Client: The target is a glutaredoxin from Georgenia: MSTSPARVTVVTAPGCPFYAGVVNTLDKLAERHDLTVIEVLAQTPEGMVLVDEFRPAMMPLVLVDGVYFSEGVLPAERLEQRLAETRSA

My starting nanobody, numbered sequentially along the chain, is: QVQLQESGGGLVQAGGSLRLSCAVSGISIYDAYMYWYRQAPGKQRELVAIILDGGTTIYADSAKGRFTISRDNTKNTVYLQMDNLKPEDTAVYYCNAKISLRDYWGQGTQVTVSS

Predicted starting complex, target first:
């Protein structure tokens, strides 16, 4: 079990309609949870690697600690439950 | 607070090797995306290599097969091993960290490859 911040990666594209909602959700969750957020554009070298690996059908792609979590609308309650389960320490 | 300090640059003959180091304080390199960039006089800064928070590595075409990015768990340090150096590799090399919506930059280290 890790005591470090949860690492949240957001892969997005210009003009993605769900992006603002994802960011707002993460901002609110960061008020209650220890998070670090890395934003990645899909057309960057790092973005293309992540898209090739996870093959999302829609953006944003959200990873938690390097593991696929969601795409499109970020399910806030599900993410908060995941964060609570992994933060025992 | 967060500091990145590059070292290991210098003068080397074509075909030679150098290892650059980027010592990081104030954050864990395992929580960040770590980059090496370079900038030659009169040119735009260009990407050389990336190591993601999970350890996946990515290289620019100019670096593939010759340069290796790595990191050391005990020293919170990122490395760039540069082999088979060419005069075209002459540049100031910069370490960069992306974490928490911020970019942190080192001051750079000069690499000069003579023909």
């Amino acid at each position: 079990m890790s005591t470090s911040p949860a690492r949240v990666t957001v892969v997005t594209a210009p003009g993605c309609p769900f992006y603002a909602g994802v960011v707002n959700t993460l901002d609110k969750l960061a008020e209650r949870h220890d998070l670090t957020v890395i934003e990645v554009l899909a057309q960057t070298p790092e973005g293309m690697v992540l898209v090739d690996e996870f093959r999302p059908a829609m953006m944003p792609l959200v990873l938690v600690d390097g593991v696929y979590f969601s795409e499109g609308v970020l399910p806030a309650e599900r993410l908060e439950q995941r964060l609570a389960e992994t933060r025992s320490a | 607070q967060v500091q990145l300090q590059e070292s290991g640059g210098g003068l080397v003959q074509a075909g030679g090797s150098l290892r650059l180091s980027c010592a990081v304080s104030g954050i864990s390199i395992y929580d960040a995306y770590m980059y090496w960039y370079r900038q030659a006089p009169g040119k735009q800064r260009e990407l050389v290599a990336i190591i993601l928070d999970g350890g996946t590595t990515i290289y620019a075409d100019s670096a593939k097969g010759r340069f290796t990015i790595s990191r050391d768990n005990t020293k919170n340090t990122v490395y760039l091993q540069m082999d088979n150096l060419k005069p075209e590799d002459t540049a100031v090399y910069y370490c960069n960290a992306k974490i928490s919506l911020r970019d942190y930059w080192g001051q750079g280290t000069q690499v000069t490859v003579s023909s």

How does it sit?

Consultant: Its CDR3 pairs backbone to backbone with a target strand at Val37. CDR1 and CDR2 cover the neighbouring strand residues, including Arg7, Ile38 and Val40, and a helix bearing Pro45, Glu46 and Val49. All structures and binding changes here come from computation, not experiment.

Client: Binder Ile50 rests against target Glu46. Is I50F a gain-of-affinity substitution?

Consultant: No, predicted affinity falls sharply. The mutant has no reliable pose; the larger ring probably crowds the helix.

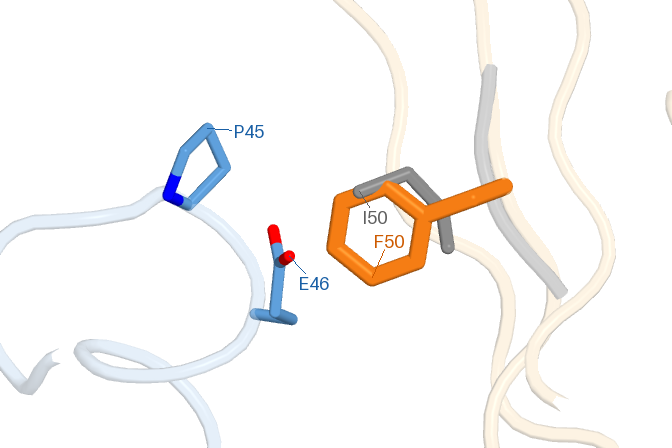
I50F overlaid on the earlier pose near target Pro45 and Glu46, with the old side chain gray, the new one orange and target residues blue. Dashes in these pictures mark polar contacts in a single prediction; some don't hold up in repeat predictions, and the text doesn't count them.

Client: Binder Ser100 makes a backbone hydrogen bond with target Val37. Sort S100P into stronger binder, weaker binder or no change.

Consultant: Much weaker binder, by prediction, with no dependable pose. Proline lacks an amide hydrogen and restricts the backbone, which likely spoils the strand pairing.

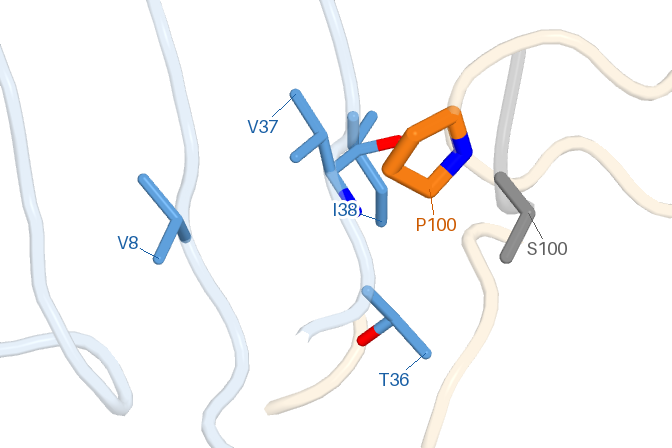
S100P overlaid on the earlier pose beside target Thr36, Val37 and Ile38.

Client: Binder Tyr30 grazes target Arg7, while Leu101 bonds to the target's Val37 backbone and touches its Glu39. Comment on whether Y30H with L101V favours binding.

Consultant: The pair strongly disfavours predicted binding, leaving the pose uncertain. Shorter, branched valine may pack poorly along the strand, but either substitution could be responsible.

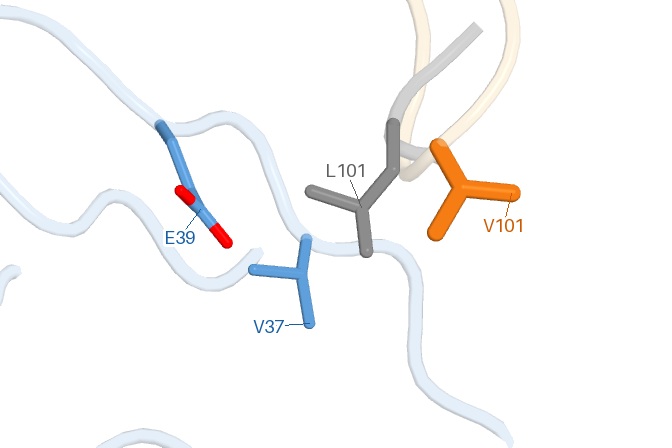
L101V overlaid on the earlier pose beside target Val37 and Glu39.

Client: Binder Tyr35 packs against and hydrogen-bonds to target Glu46; Leu52 skims that glutamate and target Leu50. Does Y35T with L52F weaken binding?

Consultant: Yes, greatly, in the prediction, and no clear pose emerges. Threonine is probably too short to reach Glu46, though phenylalanine's bulk may also matter.

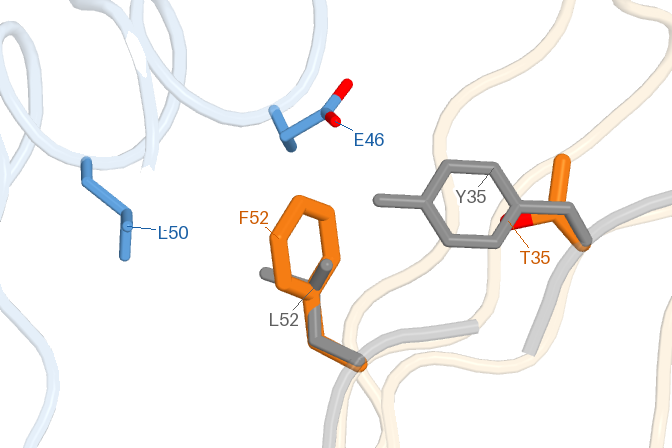
Y35T and L52F overlaid on the earlier pose near target Glu46 and Leu50.

Client: Binder Tyr33 lies against target Ile38, Val40 and Glu46. Could you help me understand how Y33I affects recognition?

Consultant: Predicted recognition suffers badly. The mutant cannot be placed reliably, suggesting that a greasy side chain is no substitute for a broad ring spanning strand and helix.

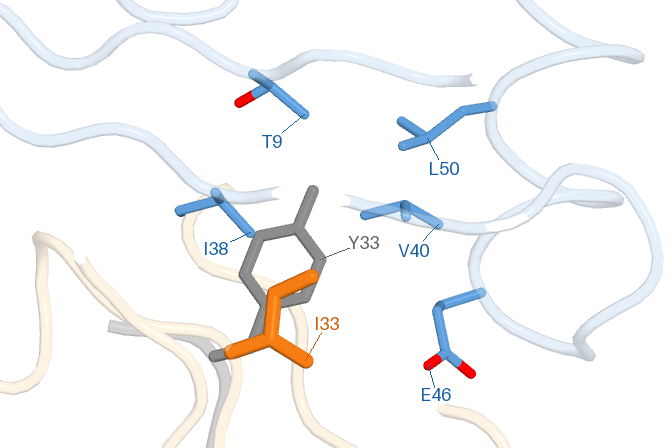
Y33I with target Ile38, Val40 and Glu46.

Client: Binder Ile58 touches target Pro45, Glu46 and Val49, and Ile99 touches target Thr36. Is I58V with I99Y a gain in affinity?

Consultant: No, it reduces predicted affinity. Tyr99 still meets Thr36, but Val58 retains only Val49. Thinner coverage of the helix is the likelier cause.

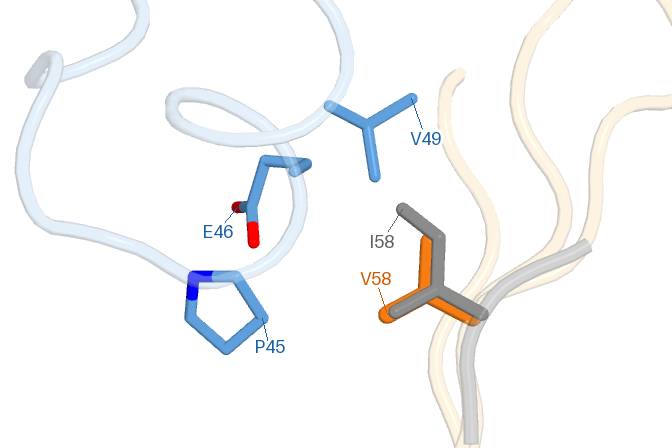
I58V with target Pro45, Glu46 and Val49.

Client: Back to binder Tyr33, over target Ile38, Val40 and Glu46. Is Y33V stronger, weaker or unchanged?

Consultant: It is predicted to be far weaker, without a trustworthy pose. Like isoleucine, valine presumably cannot fill the ring's space.

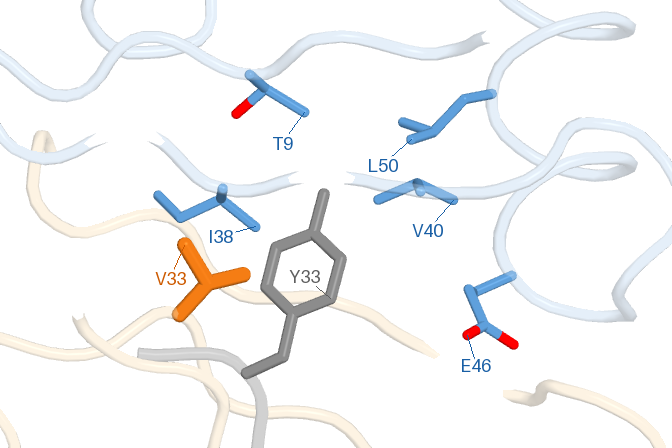
Y33V with target Ile38, Val40 and Glu46.

Client: Binder Tyr30 brushes target Arg7, and Asp53 forms a salt bridge with it. Does Y30Q with D53W favour or disfavour binding?

Consultant: It disfavours binding in the model, and the pose is doubtful. Tryptophan removes the charge and adds bulk beside Arg7, a plausible cause, though Y30Q may contribute.

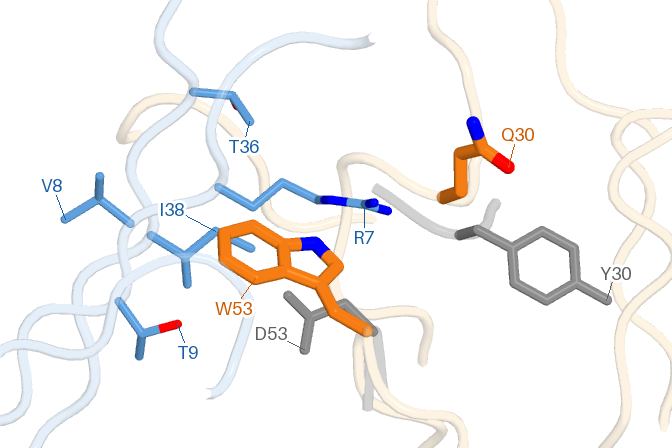
D53W and Y30Q with target Arg7, Thr9 and Ile38.

Client: Binder Ser100 holds target Val37 through its backbone. Does S100N weaken binding?

Consultant: No, it is predicted to strengthen it. Asn100 keeps that bond, adds another to the Val37 backbone and packs against target Thr36. Its side-chain amide probably reinforces the strand pairing. This mutant becomes the incumbent, the design to beat and build on.

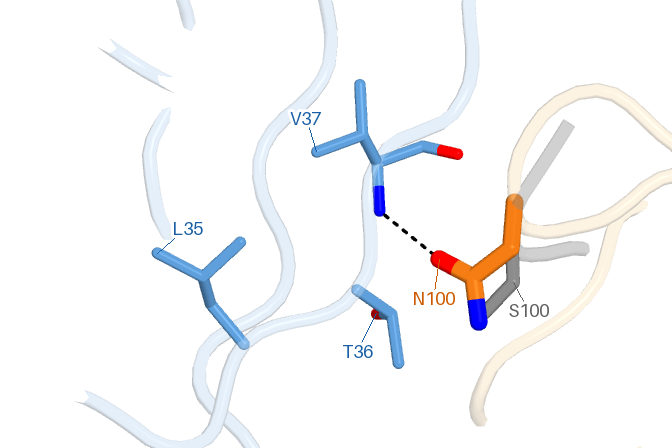
S100N with target Leu35, Thr36 and Val37.

Client: Binder Asp31 contacts target Arg7, and Tyr33 covers target Ile38, Val40 and Glu46. What does D31E with Y33K do to recognition?

Consultant: Modelled recognition deteriorates severely, with no settled pose. Losing the ring again is the main suspect, now with a charge against hydrophobic residues, but D31E is not tested separately.

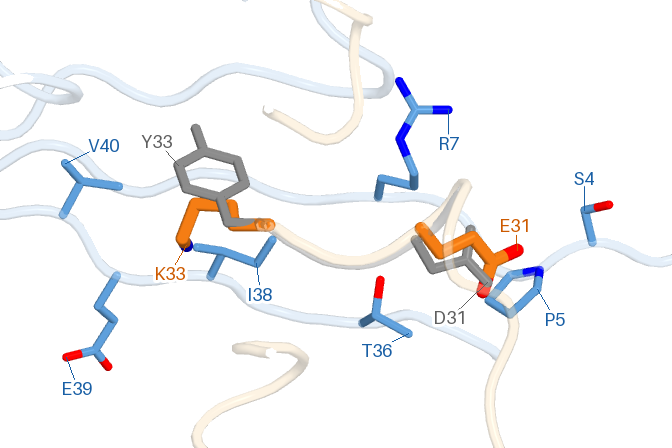
D31E and Y33K overlaid on the earlier pose near target Arg7, Ile38 and Val40.

Client: In the incumbent, binder Asp53 and Lys98 form salt bridges with target Arg7 and Glu46, respectively. Does D53A with K98V gain affinity?

Consultant: No, predicted affinity drops steeply and the placement is unreliable. Removing both charge pairs may be too much; their separate shares are unknown.

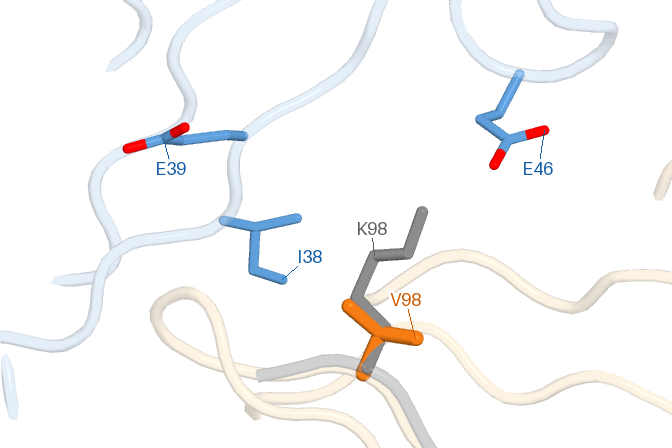
K98V overlaid on the earlier pose near target Ile38, Glu39 and Glu46.

Client: Binder Asp53 pairs with target Arg7, and Ile99 leans on target Thr36. Which bin for D53N with I99M: stronger, weaker or no change?

Consultant: Essentially no predicted change, so the incumbent stays. Met99 still touches Thr36, and Asn53 touches Arg7 without the salt bridge. Binder Asp31 now bridges to Arg7 and Tyr30's backbone hydrogen-bonds to it, perhaps compensating. Binder Leu47 also meets target Pro45.

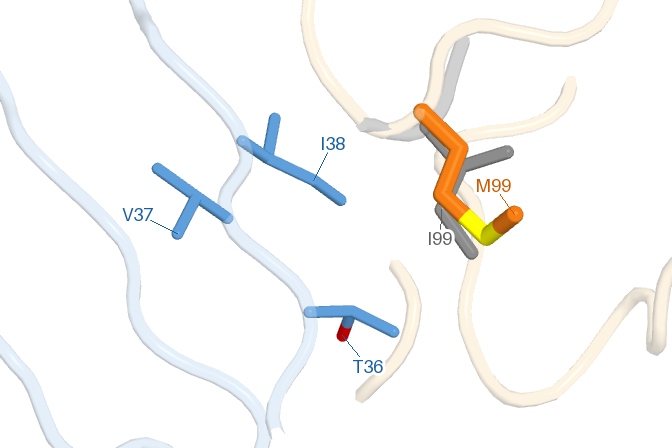
I99M with target Thr36, Val37 and Ile38.

Client: Binder Tyr33 sits on target Ile38, Val40 and Glu46, and Ile99 on target Thr36. Comment on whether Y33F with I99H favours binding.

Consultant: It favours predicted binding. Both new residues keep those contacts, while binder Lys98 gains packing on Ile38, and Leu101 gains packing and a backbone bond with target Val37. Position 33 apparently needs the ring but not the hydroxyl. Neither substitution can take sole credit, and both join S100N in the incumbent.

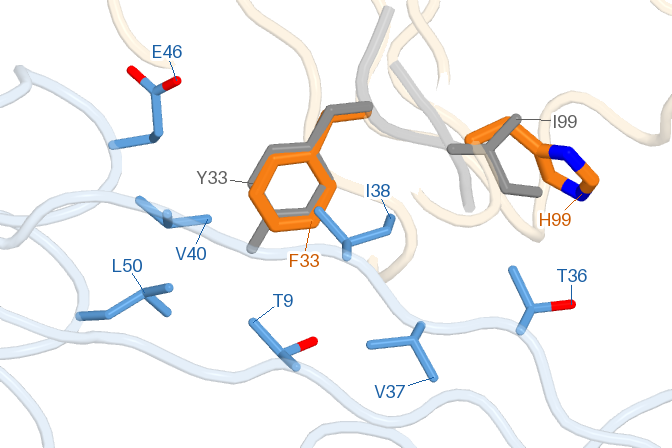
Y33F and I99H with target Thr36, Ile38, Val40 and Glu46.

Client: Binder Tyr35 hydrogen-bonds to target Glu46, and Leu52 now packs against target Leu50. Does Y35N with L52G weaken binding?

Consultant: Yes, a large loss is predicted, with no credible pose. Both side chains shrink, probably leaving the helix poorly covered.

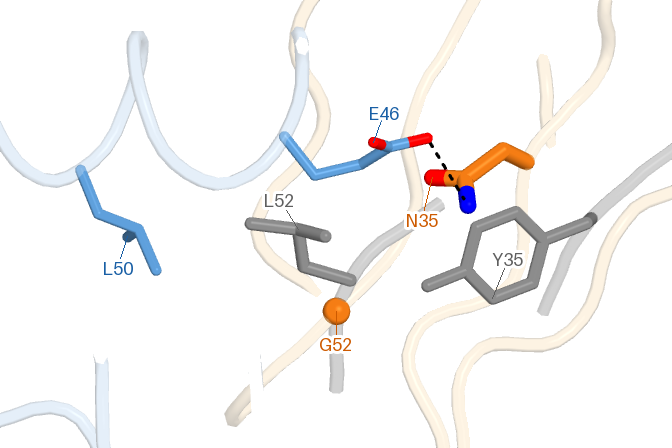
Y35N and L52G with target Glu46 and Leu50.

Client: Binder Tyr30 and Gly54 make only glancing contact with target Arg7. Help me understand the effect of Y30R with G54T on recognition.

Consultant: Predicted recognition improves. Both new residues still only graze Arg7, and Thr54 also brushes target Gly66. Such light contacts don't explain the gain. The incumbent takes both substitutions.

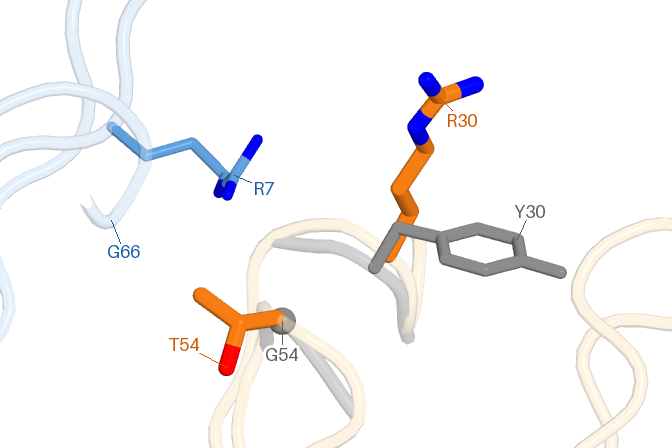
Y30R and G54T with target Arg7 and Gly66.

Client: Binder Asp31 rests on target Arg7, and His99 now just skims target Thr36. Is D31L with H99Y a gain in affinity?

Consultant: No, predicted affinity is about the same. Leu31 packs on Arg7 and target Pro5, and Tyr99 on Thr36, but binder Lys98 loses its salt bridge to target Glu46. These effects may cancel, and the incumbent stays.

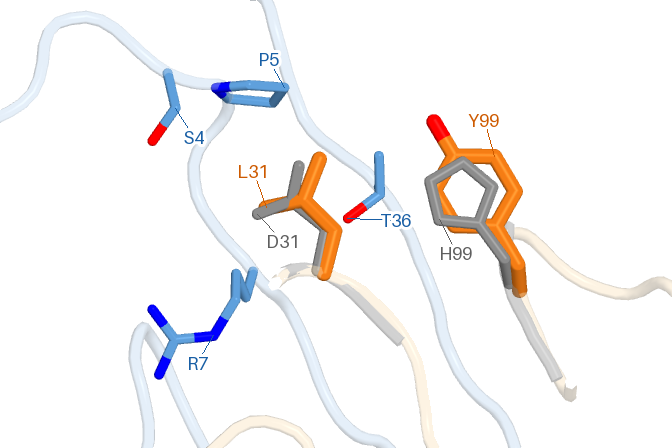
D31L and H99Y with target Pro5, Arg7 and Thr36.

Client: Which design is best overall?

Consultant: The one carrying Y30R, Y33F, G54T, I99H and S100N. Its modelled interface is confident, and its predicted binding is far better than at the start.

Its sequence is: QVQLQESGGGLVQAGGSLRLSCAVSGISIRDAFMYWYRQAPGKQRELVAIILDTGTTIYADSAKGRFTISRDNTKNTVYLQMDNLKPEDTAVYYCNAKHNLRDYWGQGTQVTVSS

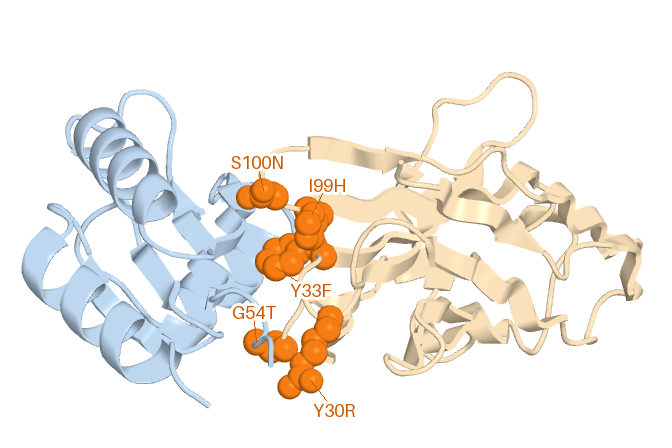
The final complex, with the target pale blue, the binder pale orange and side chains that differ from the start as orange spheres.

Client: So what does this target want from a binder?

Consultant: The predictions favour an aromatic ring at binder position 33, over target Ile38, Val40 and Glu46, and asparagine at 100, with Leu101 alongside, to pair with the target strand at Val37.

They also favour keeping the target helix covered: binder Tyr35 and Lys98 as polar partners for Glu46, with Ile50, Leu52 and Ile58 supplying aliphatic packing. Of these, only Ile50 is tested alone. Target Arg7 seems to suit a nearby aspartate, at binder position 53 or 31, while position 99 appears to tolerate varied side chains.

By the same predictions, avoid proline at 100, non-aromatic residues at 33 and extra bulk at 50, and be wary of shortening 35, 58 or 101 or removing both salt bridges together.